# Mutating a Minibinder Against a PIN Family Toxin

The target was the PIN family toxin component of a toxin-antitoxin system from *Aetokthonos hydrillicola*. Its site spanned several helices and loops, mixing nonpolar side chains with polar groups and exposed backbone. All structures and binding effects described here were computed, not measured.

Target sequence: MLRVVFDTNVLISRLLAPKESLPAQAVRLVMEGANADLFSEATFRELGDVLSRAKFDPYLSREKRLYFLSEIRALSEFVTIHRTLSVCRDPRDDKFLDLVVCGNADYLVTGDEDLLNLHPFEGVSILSPASFLARQ

Starting binder, 65 residues with two helices: MSEEDKKKPLELFKEYHEFLKELQKEFDEAIKKYGKGAFEEIGKDYDKKLFKELYKFLDKLDEIP

Folding the sequences together gives this model.
Amino acid sequence: MLRVVFDTNVLISRLLAPKESLPAQAVRLVMEGANADLFSEATFRELGDVLSRAKFDPYLSREKRLYFLSEIRALSEFVTIHRTLSVCRDPRDDKFLDLVVCGNADYLVTGDEDLLNLHPFEGVSILSPASFLARQ
Amino acid sequence: MSEEDKKKPLELFKEYHEFLKELQKEFDEAIKKYGKGAFEEIGKDYDKKLFKELYKFLDKLDEIP
């Protein structure tokens, strides 16, 4: 029973990359298992903002993007943020740390070196998709 | 948006997708050699290459008028 946060670019990679890619495998392992993938309103809004870009239209149909967002709304665990942090070099990334703390996450899965360099963070393992998958 | 402008995003995606296919072939070969050990042996390099190219792709998309 894993509690996992995926950063936005891991989810974008899952949507753009072949289904056998490691980000896609990591996301599928969590979402198809008896696990919780965690979102906050802030991280969901960021994902929605990225996926709303018209420049994605040639690669990802609007229907696929809307379906993915609706699936998250229906199946993911949404966490209320009651504690905010100021840790990251890019303050826009602090929302992922807020979420792992407030949501009691086991893992944050990310390709961002600034986040990876914070591992371990308050009992949370911050790992790349490959490193996450190696532990499973 | 002109027809040439629309073709440039498709060309960028073709290059990106070809990179992903080649990267995945390299990983699949590592699975044959190391089994599940491939995640530890080449997984860090795989992730770095994959996200580096994703960031390049997204940046190039933002440059298209």
């Amino acid at each position: 029973m894993l509690r996992v946060v995926f950063d936005t670019n891991v989810l974008i990679s899952r949507l753009l990359a072949p289904k056998e890619s490691l980000p896609a495998q990591a996301v599928r392992l969590v979402m198809e298992g008896a696990n919780a993938d965690l979102f906050s309103e802030a991280t969901f809004r960021e994902l929605g903002d990225v996926l709303s870009r018209a420049k994605f239209d040639p690669y990802l149909s609007r229907e696929k993007r809307l379906y993915f967002l609706s699936e998250i709304r229906a199946l993911s665990e949404f966490v209320t943020i009651h504690r905010t942090l100021s840790v990251c070099r890019d303050p826009r990334d602090d929302k992922f740390l807020d979420l792992v703390v407030c949501g009691n996450a086991d893992y944050l899965v990310t390709g961002d070196e600034d986040l990876l360099n914070l591992h371990p963070f308050e009992g949370v393992s911050i790992l790349s998709p490959a490193s996450f998958l190696a532990r499973q | 948006m002109s027809e040439e402008d629309k073709k440039k995003p498709l060309e960028l995606f073709k290059e990106y997708h070809e990179f992903l296919k080649e990267l995945q072939k390299e990983f699949d070969e590592a699975i044959k050699k190391y089994g599940k050990g491939a995640f530890e042996e080449i997984g860090k390099d795989y992730d770095k290459k994959l996200f580096k190219e994703l960031y390049k792709f997204l940046d190039k998309l933002d440059e298209i008028p």

Each design was made from, and compared with, the best design so far. Mutations always refer to the binder.

## 1. Y55W

Binder Y55, in helix 2, lay against target N9. Applied to the starting design, Y55W was predicted to disfavor binding. Tryptophan only grazed N9, suggesting that its larger ring fitted less well, and it was dropped.

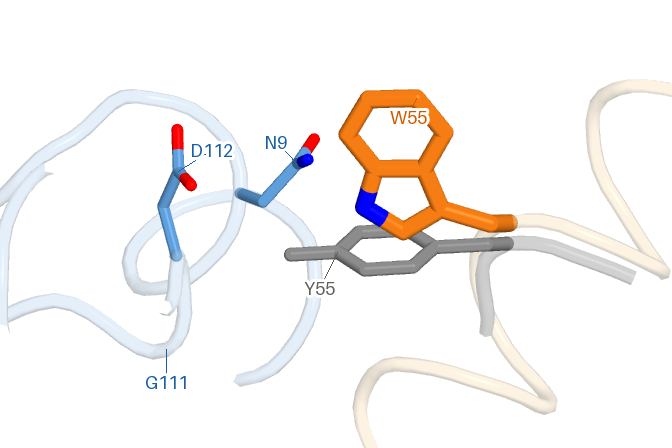
Y55W near target N9, G111 and D112, with the old side chain gray, the new one orange and target residues blue. Each close-up shows one of several predicted models, with close polar atoms joined by dashes; the text goes by what most predictions agree on, which may be fewer bonds.

## 2. D47Y + F51Y

In helix 2, D47 hydrogen-bonded to target S128 and the A130 backbone, while F51 nestled among target N9, V10, P23, G111 and P129. The predicted effect of D47Y + F51Y was strongly unfavorable. No reliable binding arrangement emerged. Losing the compact hydrogen-bond acceptor or crowding the pocket with a hydroxyl could each explain this.

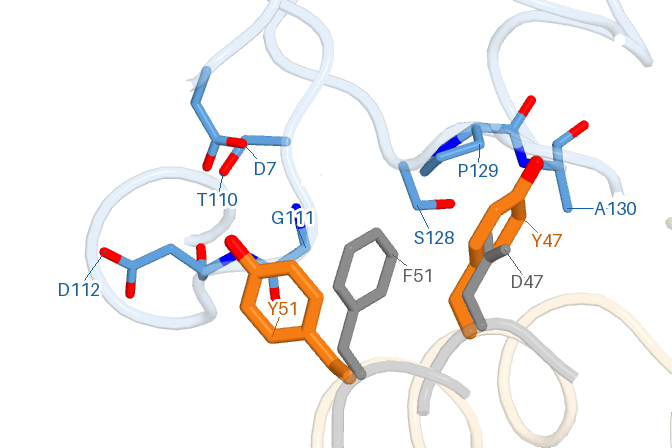
D47Y + F51Y laid onto the earlier design's pose, near target G111, S128, P129 and A130.

## 3. Q24H

Q24, in helix 1, rested against target E20 and hydrogen-bonded to its backbone. The modelled interface after Q24H was plausibly much less stable. Histidine still touched E20 but lost the bond, perhaps because a rigid ring is harder to position than a flexible amide.

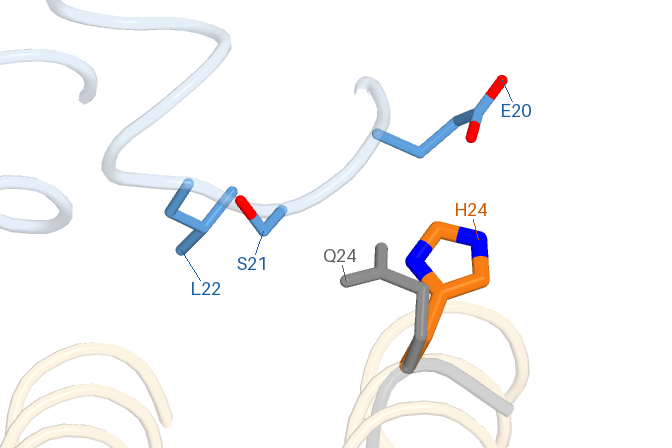
Q24H beside target E20, S21 and L22.

## 4. Q24L + F57L

Q24 bonded to the target E20 backbone, and F57 in helix 2 contacted target L16 and Y59. Together, Q24L + F57L were predicted to strongly disfavor binding. The binder could not be placed with confidence. Both a polar group and an aromatic ring had gone, so their contributions could not be separated.

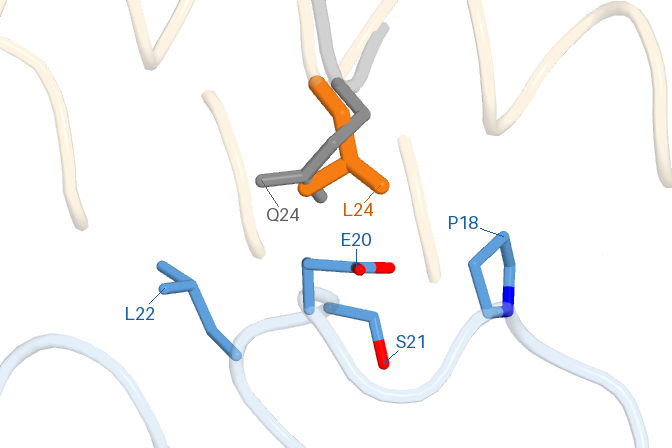
Q24L near target P18, E20, S21 and L22.

## 5. L58Q

L58, in helix 2, leaned on target F56. The computed effect of L58Q was about neutral for binding. Glutamine merely brushed target N9 and I12, suggesting that leucine's contact had contributed little. Leucine was retained.

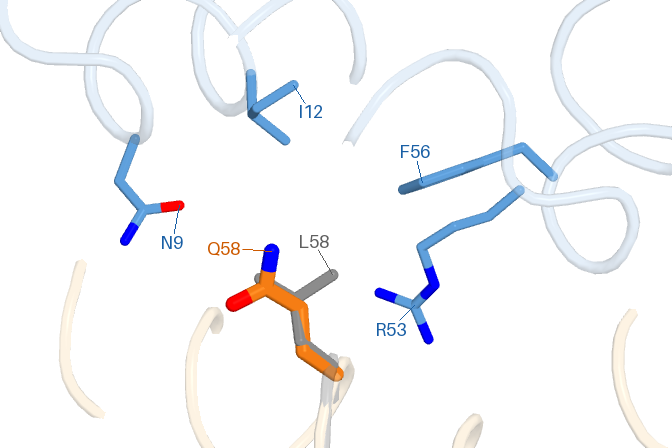
L58Q among target N9, I12, R53 and F56.

## 6. H17L

H17, in helix 1, made only glancing contact with target L16 and P18. After H17L, the modelled interface was plausibly as stable as before. Leucine settled against P18, a reasonable nonpolar pairing that apparently added too little to matter. It was not kept.

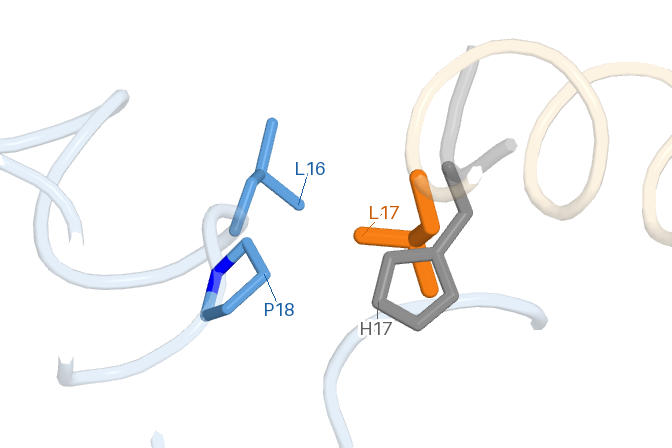
H17L beside target L16 and P18.

## 7. Q24H + I64Y

Q24 bonded to the target E20 backbone, while I64, in the terminal loop, made a backbone hydrogen bond with target K55. Applied to the best design so far, Q24H + I64Y strongly disfavored predicted binding. Y64 found no steady partner. H24 kept both the E20 contact and the bond this time, so a missing bond may not fully explain histidine's poor showing alone.

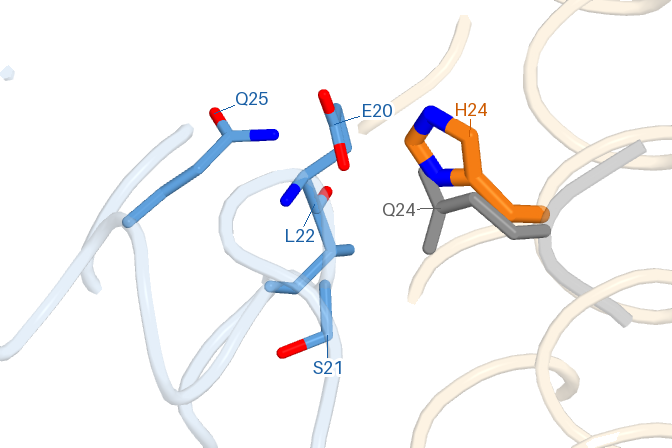
Q24H near target E20, S21, L22 and Q25.

## 8. L10A + L20E

In helix 1, L10 touched target P58, and L20 covered target A17 and P18. The predicted effect of L10A + L20E was unfavorable. A10 traded its P58 contact for a backbone hydrogen bond with target Y59, while the new glutamate still met A17 and P18. Reduced nonpolar contact or a charge against a nonpolar patch may have been responsible.

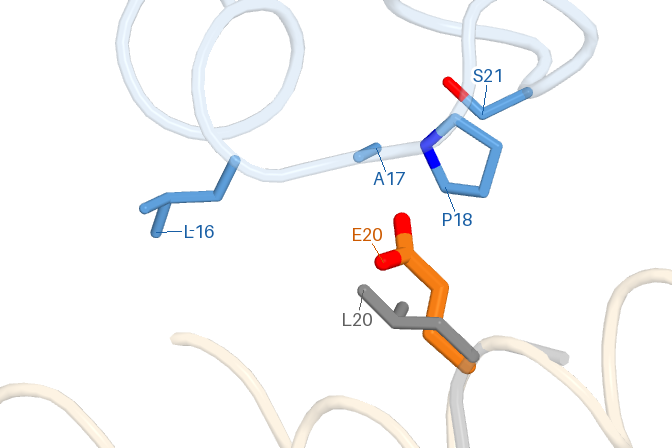
L20E beside target L16, A17, P18 and S21.

## 9. F27L + L54V

F27 in helix 1 contacted target L22, and L54 in helix 2 contacted target N9. After F27L + L54V, the modelled interface was plausibly far less stable. The binder's placement became uncertain. Both side chains had shrunk, possibly leaving gaps, and valine is also less suited to a helix.

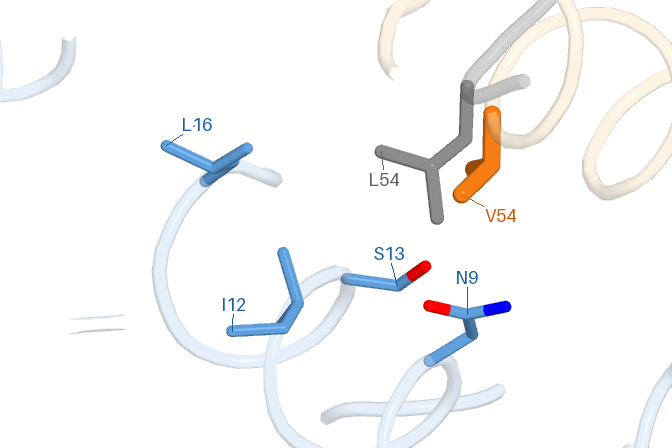
L54V near target N9, I12, S13 and L16.

## 10. Q24L

Q24 offered its amide to the target E20 backbone. On its own, Q24L was predicted to strongly disfavor binding. No dependable bound structure was found, probably because leucine's side chain cannot hydrogen-bond. This mutation alone could therefore account for design 4, leaving F57L unresolved.

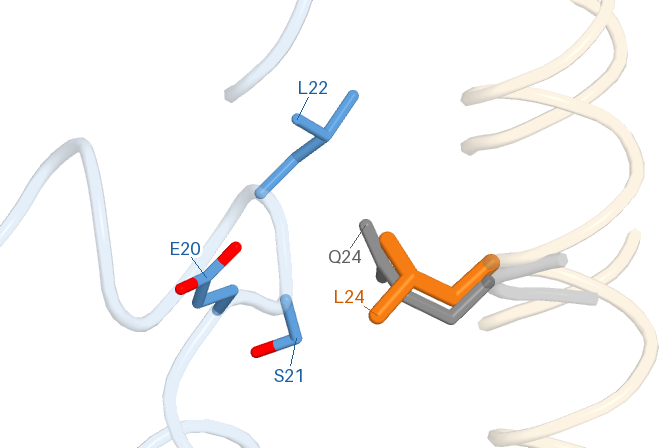
Q24L beside target E20, S21 and L22.

## 11. L10N + D47N

L10 touched target P58, and D47 lay along target S128, P129 and A130, bonding to S128 and A130. The computed effect of L10N + D47N was strongly unfavorable. Binder N10 only skimmed target P58 and Y59, and N47 touched S128 without either hydrogen bond. Binder F39 shifted from target L133 to A130, and binder E40 gained a bond to target S131. Asparagine may be a poorer acceptor than aspartate here, although the change at position 10 could also have contributed.

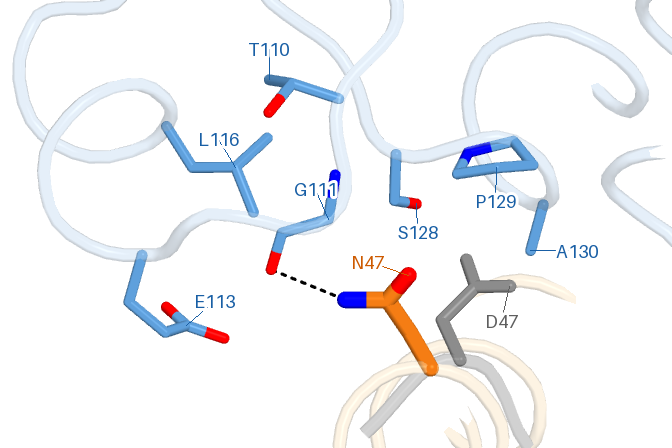
D47N near target E113, S128, P129 and A130.

## 12. F13N + L54H

F13, in helix 1, rested on target Y59, and L54 on target N9. The modelled interface after F13N + L54H was plausibly much less stable. The complex had no trustworthy arrangement. Two hydrophobic contacts had been given polar side chains, and either might have been costly.

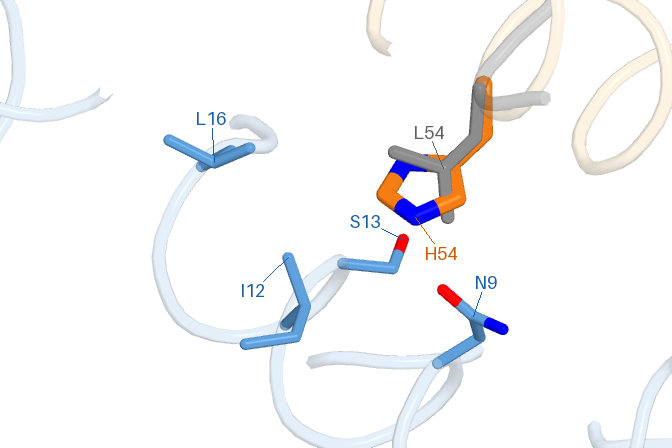
L54H near target N9, I12, S13 and L16.

## 13. Q24N

Q24 reached the target E20 backbone with its amide. Applied to the best design so far, Q24N was predicted to disfavor binding, though less severely than histidine or leucine. Asparagine touched E20 without bonding to it. It offered the same group one carbon shorter, suggesting that reach mattered as well as chemistry.

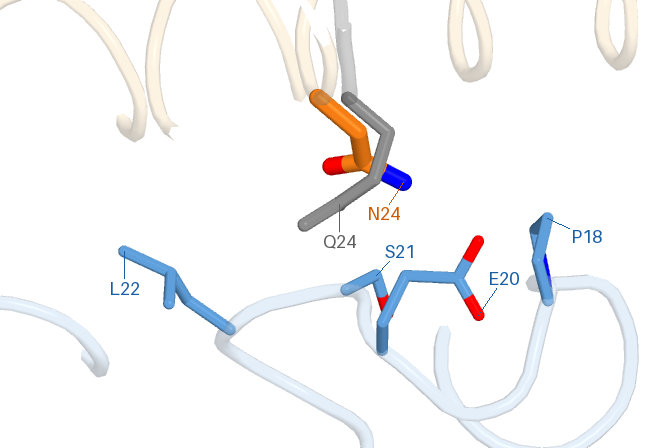
Q24N near target P18, E20, S21 and L22.

## 14. Y46E + D62A

In helix 2, Y46 lay against target L22 and hydrogen-bonded to its backbone, while D62 formed a salt bridge with target R53. The predicted effect of Y46E + D62A was strongly unfavorable. The binder's position was left in doubt. Glutamate lacks tyrosine's ring and hydroxyl, and alanine cannot pair with arginine, so either loss was a possible cause.

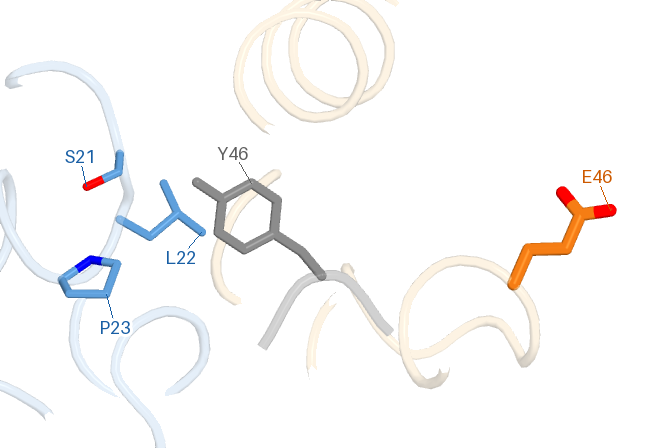
Y46E laid onto the earlier design's pose, near target S21, L22 and P23.

## 15. F51V

F51 occupied the pocket lined by target N9, V10, P23, G111 and P129. After F51V, the modelled interface was plausibly far less stable. No convincing complex was predicted. Valine was presumably too small to span the pocket, so hydrophobic character alone did not suffice.

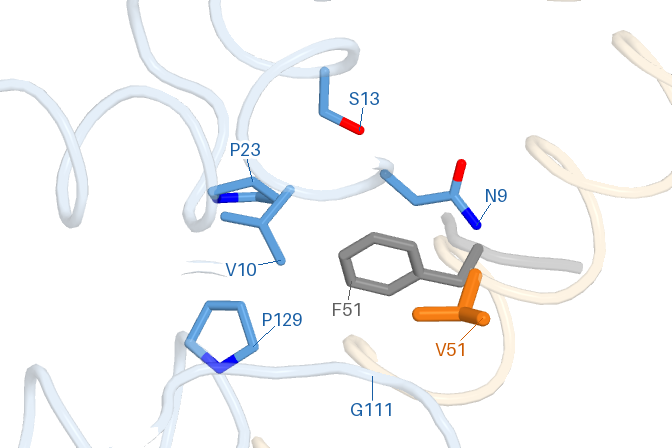
F51V among target N9, V10, S13, P23, G111 and P129.

## 16. P9V + L58F

P9, in helix 1, made a backbone hydrogen bond with target Y59, and L58 touched target F56. Applied together, P9V + L58F were predicted to favor binding, and both were carried forward.

Binder V9 now lay against target P58, while F58 reached target I12, V50, R53 and F56. Elsewhere, binder M1 met target K55, binder K6 met target P58, and binder H17 bonded to target Y59, while binder Y55 left target N9. The aromatic ring may have filled space that leucine and glutamine left empty, and removing proline may have let helix 1 settle differently. Neither mutation was tested alone.

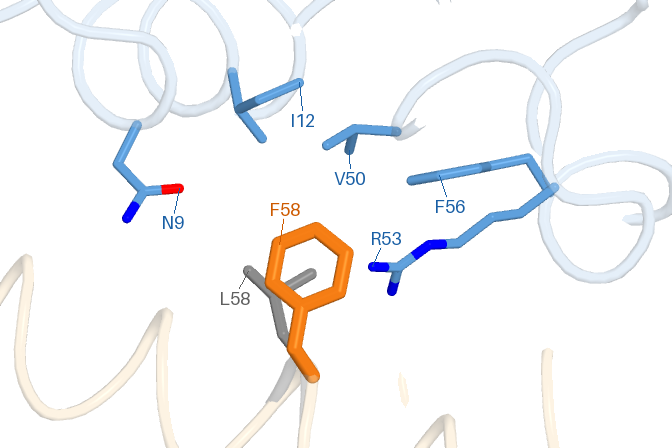
L58F among target N9, I12, V50, R53 and F56.

## 17. L50H

L50, in helix 2, rested against target P23. The computed effect of L50H was favorable, and it joined P9V + L58F in the best design so far.

Histidine kept the P23 contact and also touched and hydrogen-bonded to target S13. Its ring probably suited this mixed surface by covering the proline while pairing with the serine hydroxyl. Binder H17 and F51 gained contact with target P18 and P23, respectively. H17 lost a bond to the target L16 backbone and contact with target Y59, and binder F58 left target V50.

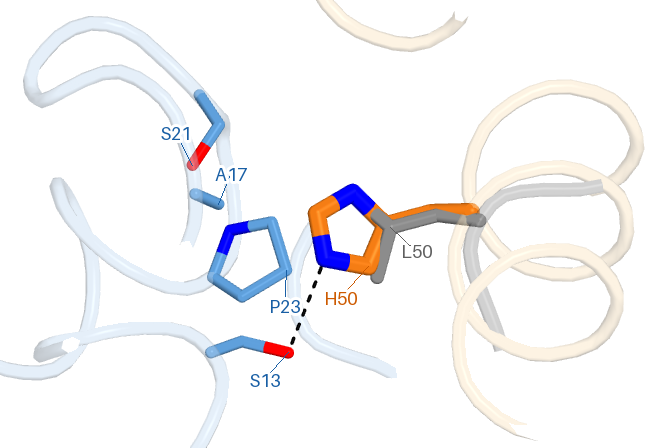
L50H beside target S13, A17, S21 and P23.

## 18. Q24L + I64V

Q24 still bonded to the target E20 backbone, and the I64 backbone to target K55. After Q24L + I64V, the modelled interface was plausibly much less stable. The binder again lacked a well-defined placement. Q24L was the likely cause given design 10, so little was learned about I64V.

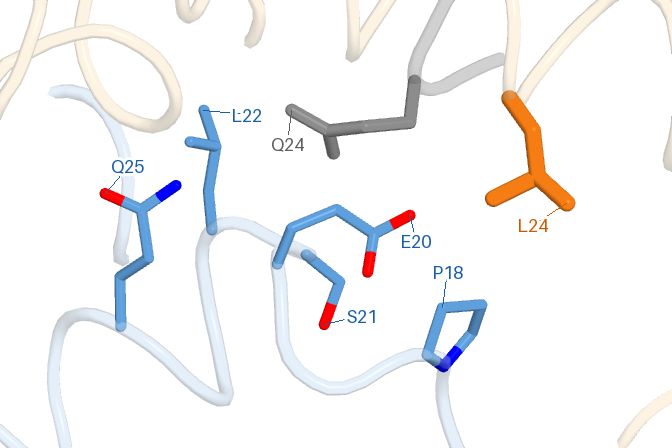
Q24L laid onto the earlier design's pose, near target P18, E20, S21 and L22.

## 19. K21M

K21, in helix 1, only grazed target P18. Applied to the best design so far, K21M was predicted to be roughly binding-neutral. Methionine made fuller contact with P18, but, as with H17L, extra nonpolar contact there seemed to add little. Lysine stayed.

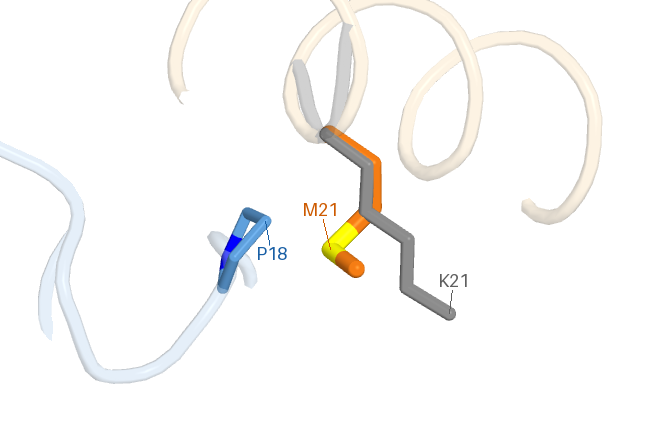
K21M beside target P18.

## The final design

Design 17, carrying P9V + L50H + L58F, was the best overall. Its predicted binding was far better than that of the start, and its interface was modelled with confidence.

Final sequence: MSEEDKKKVLELFKEYHEFLKELQKEFDEAIKKYGKGAFEEIGKDYDKKHFKELYKFFDKLDEIP

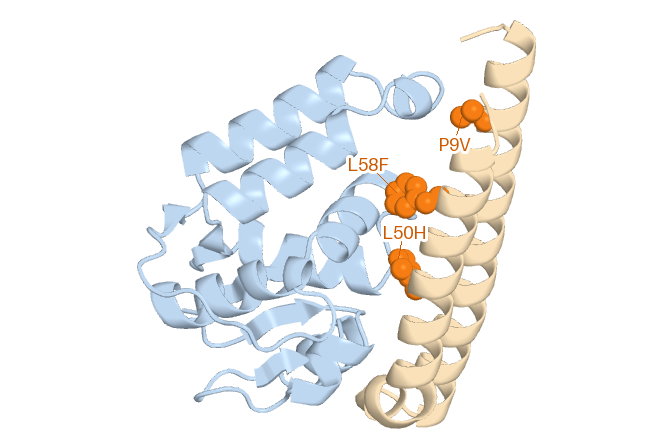
The whole final complex, with the target pale blue, the binder pale orange and side chains that differ from the start as orange spheres.

## What the target wants from a binder

The predictions favored glutamine at binder position 24, reaching the target E20 backbone, and phenylalanine at 51, filling the pocket by target V10, P23 and P129. They also favored histidine at 50, pairing with target S13 while covering P23. Binder V9 and F58 helped as a pair, contacting target P58 and Y59, and target I12 and F56, respectively.

Paired mutations gave less direct support for keeping binder D47 as an acceptor near target S128 and A130, and binder Y46 against target L22. The same held for large hydrophobic side chains at binder positions 10, 13, 20, 27 and 54.

The predictions argued against replacing binder Q24 with histidine, leucine or asparagine, shrinking F51 to valine, or enlarging Y55 to tryptophan. Extra contact with target P18 brought no clear gain. Overall, they favored side chains that filled the nonpolar hollows while placing polar groups within reach of their partners.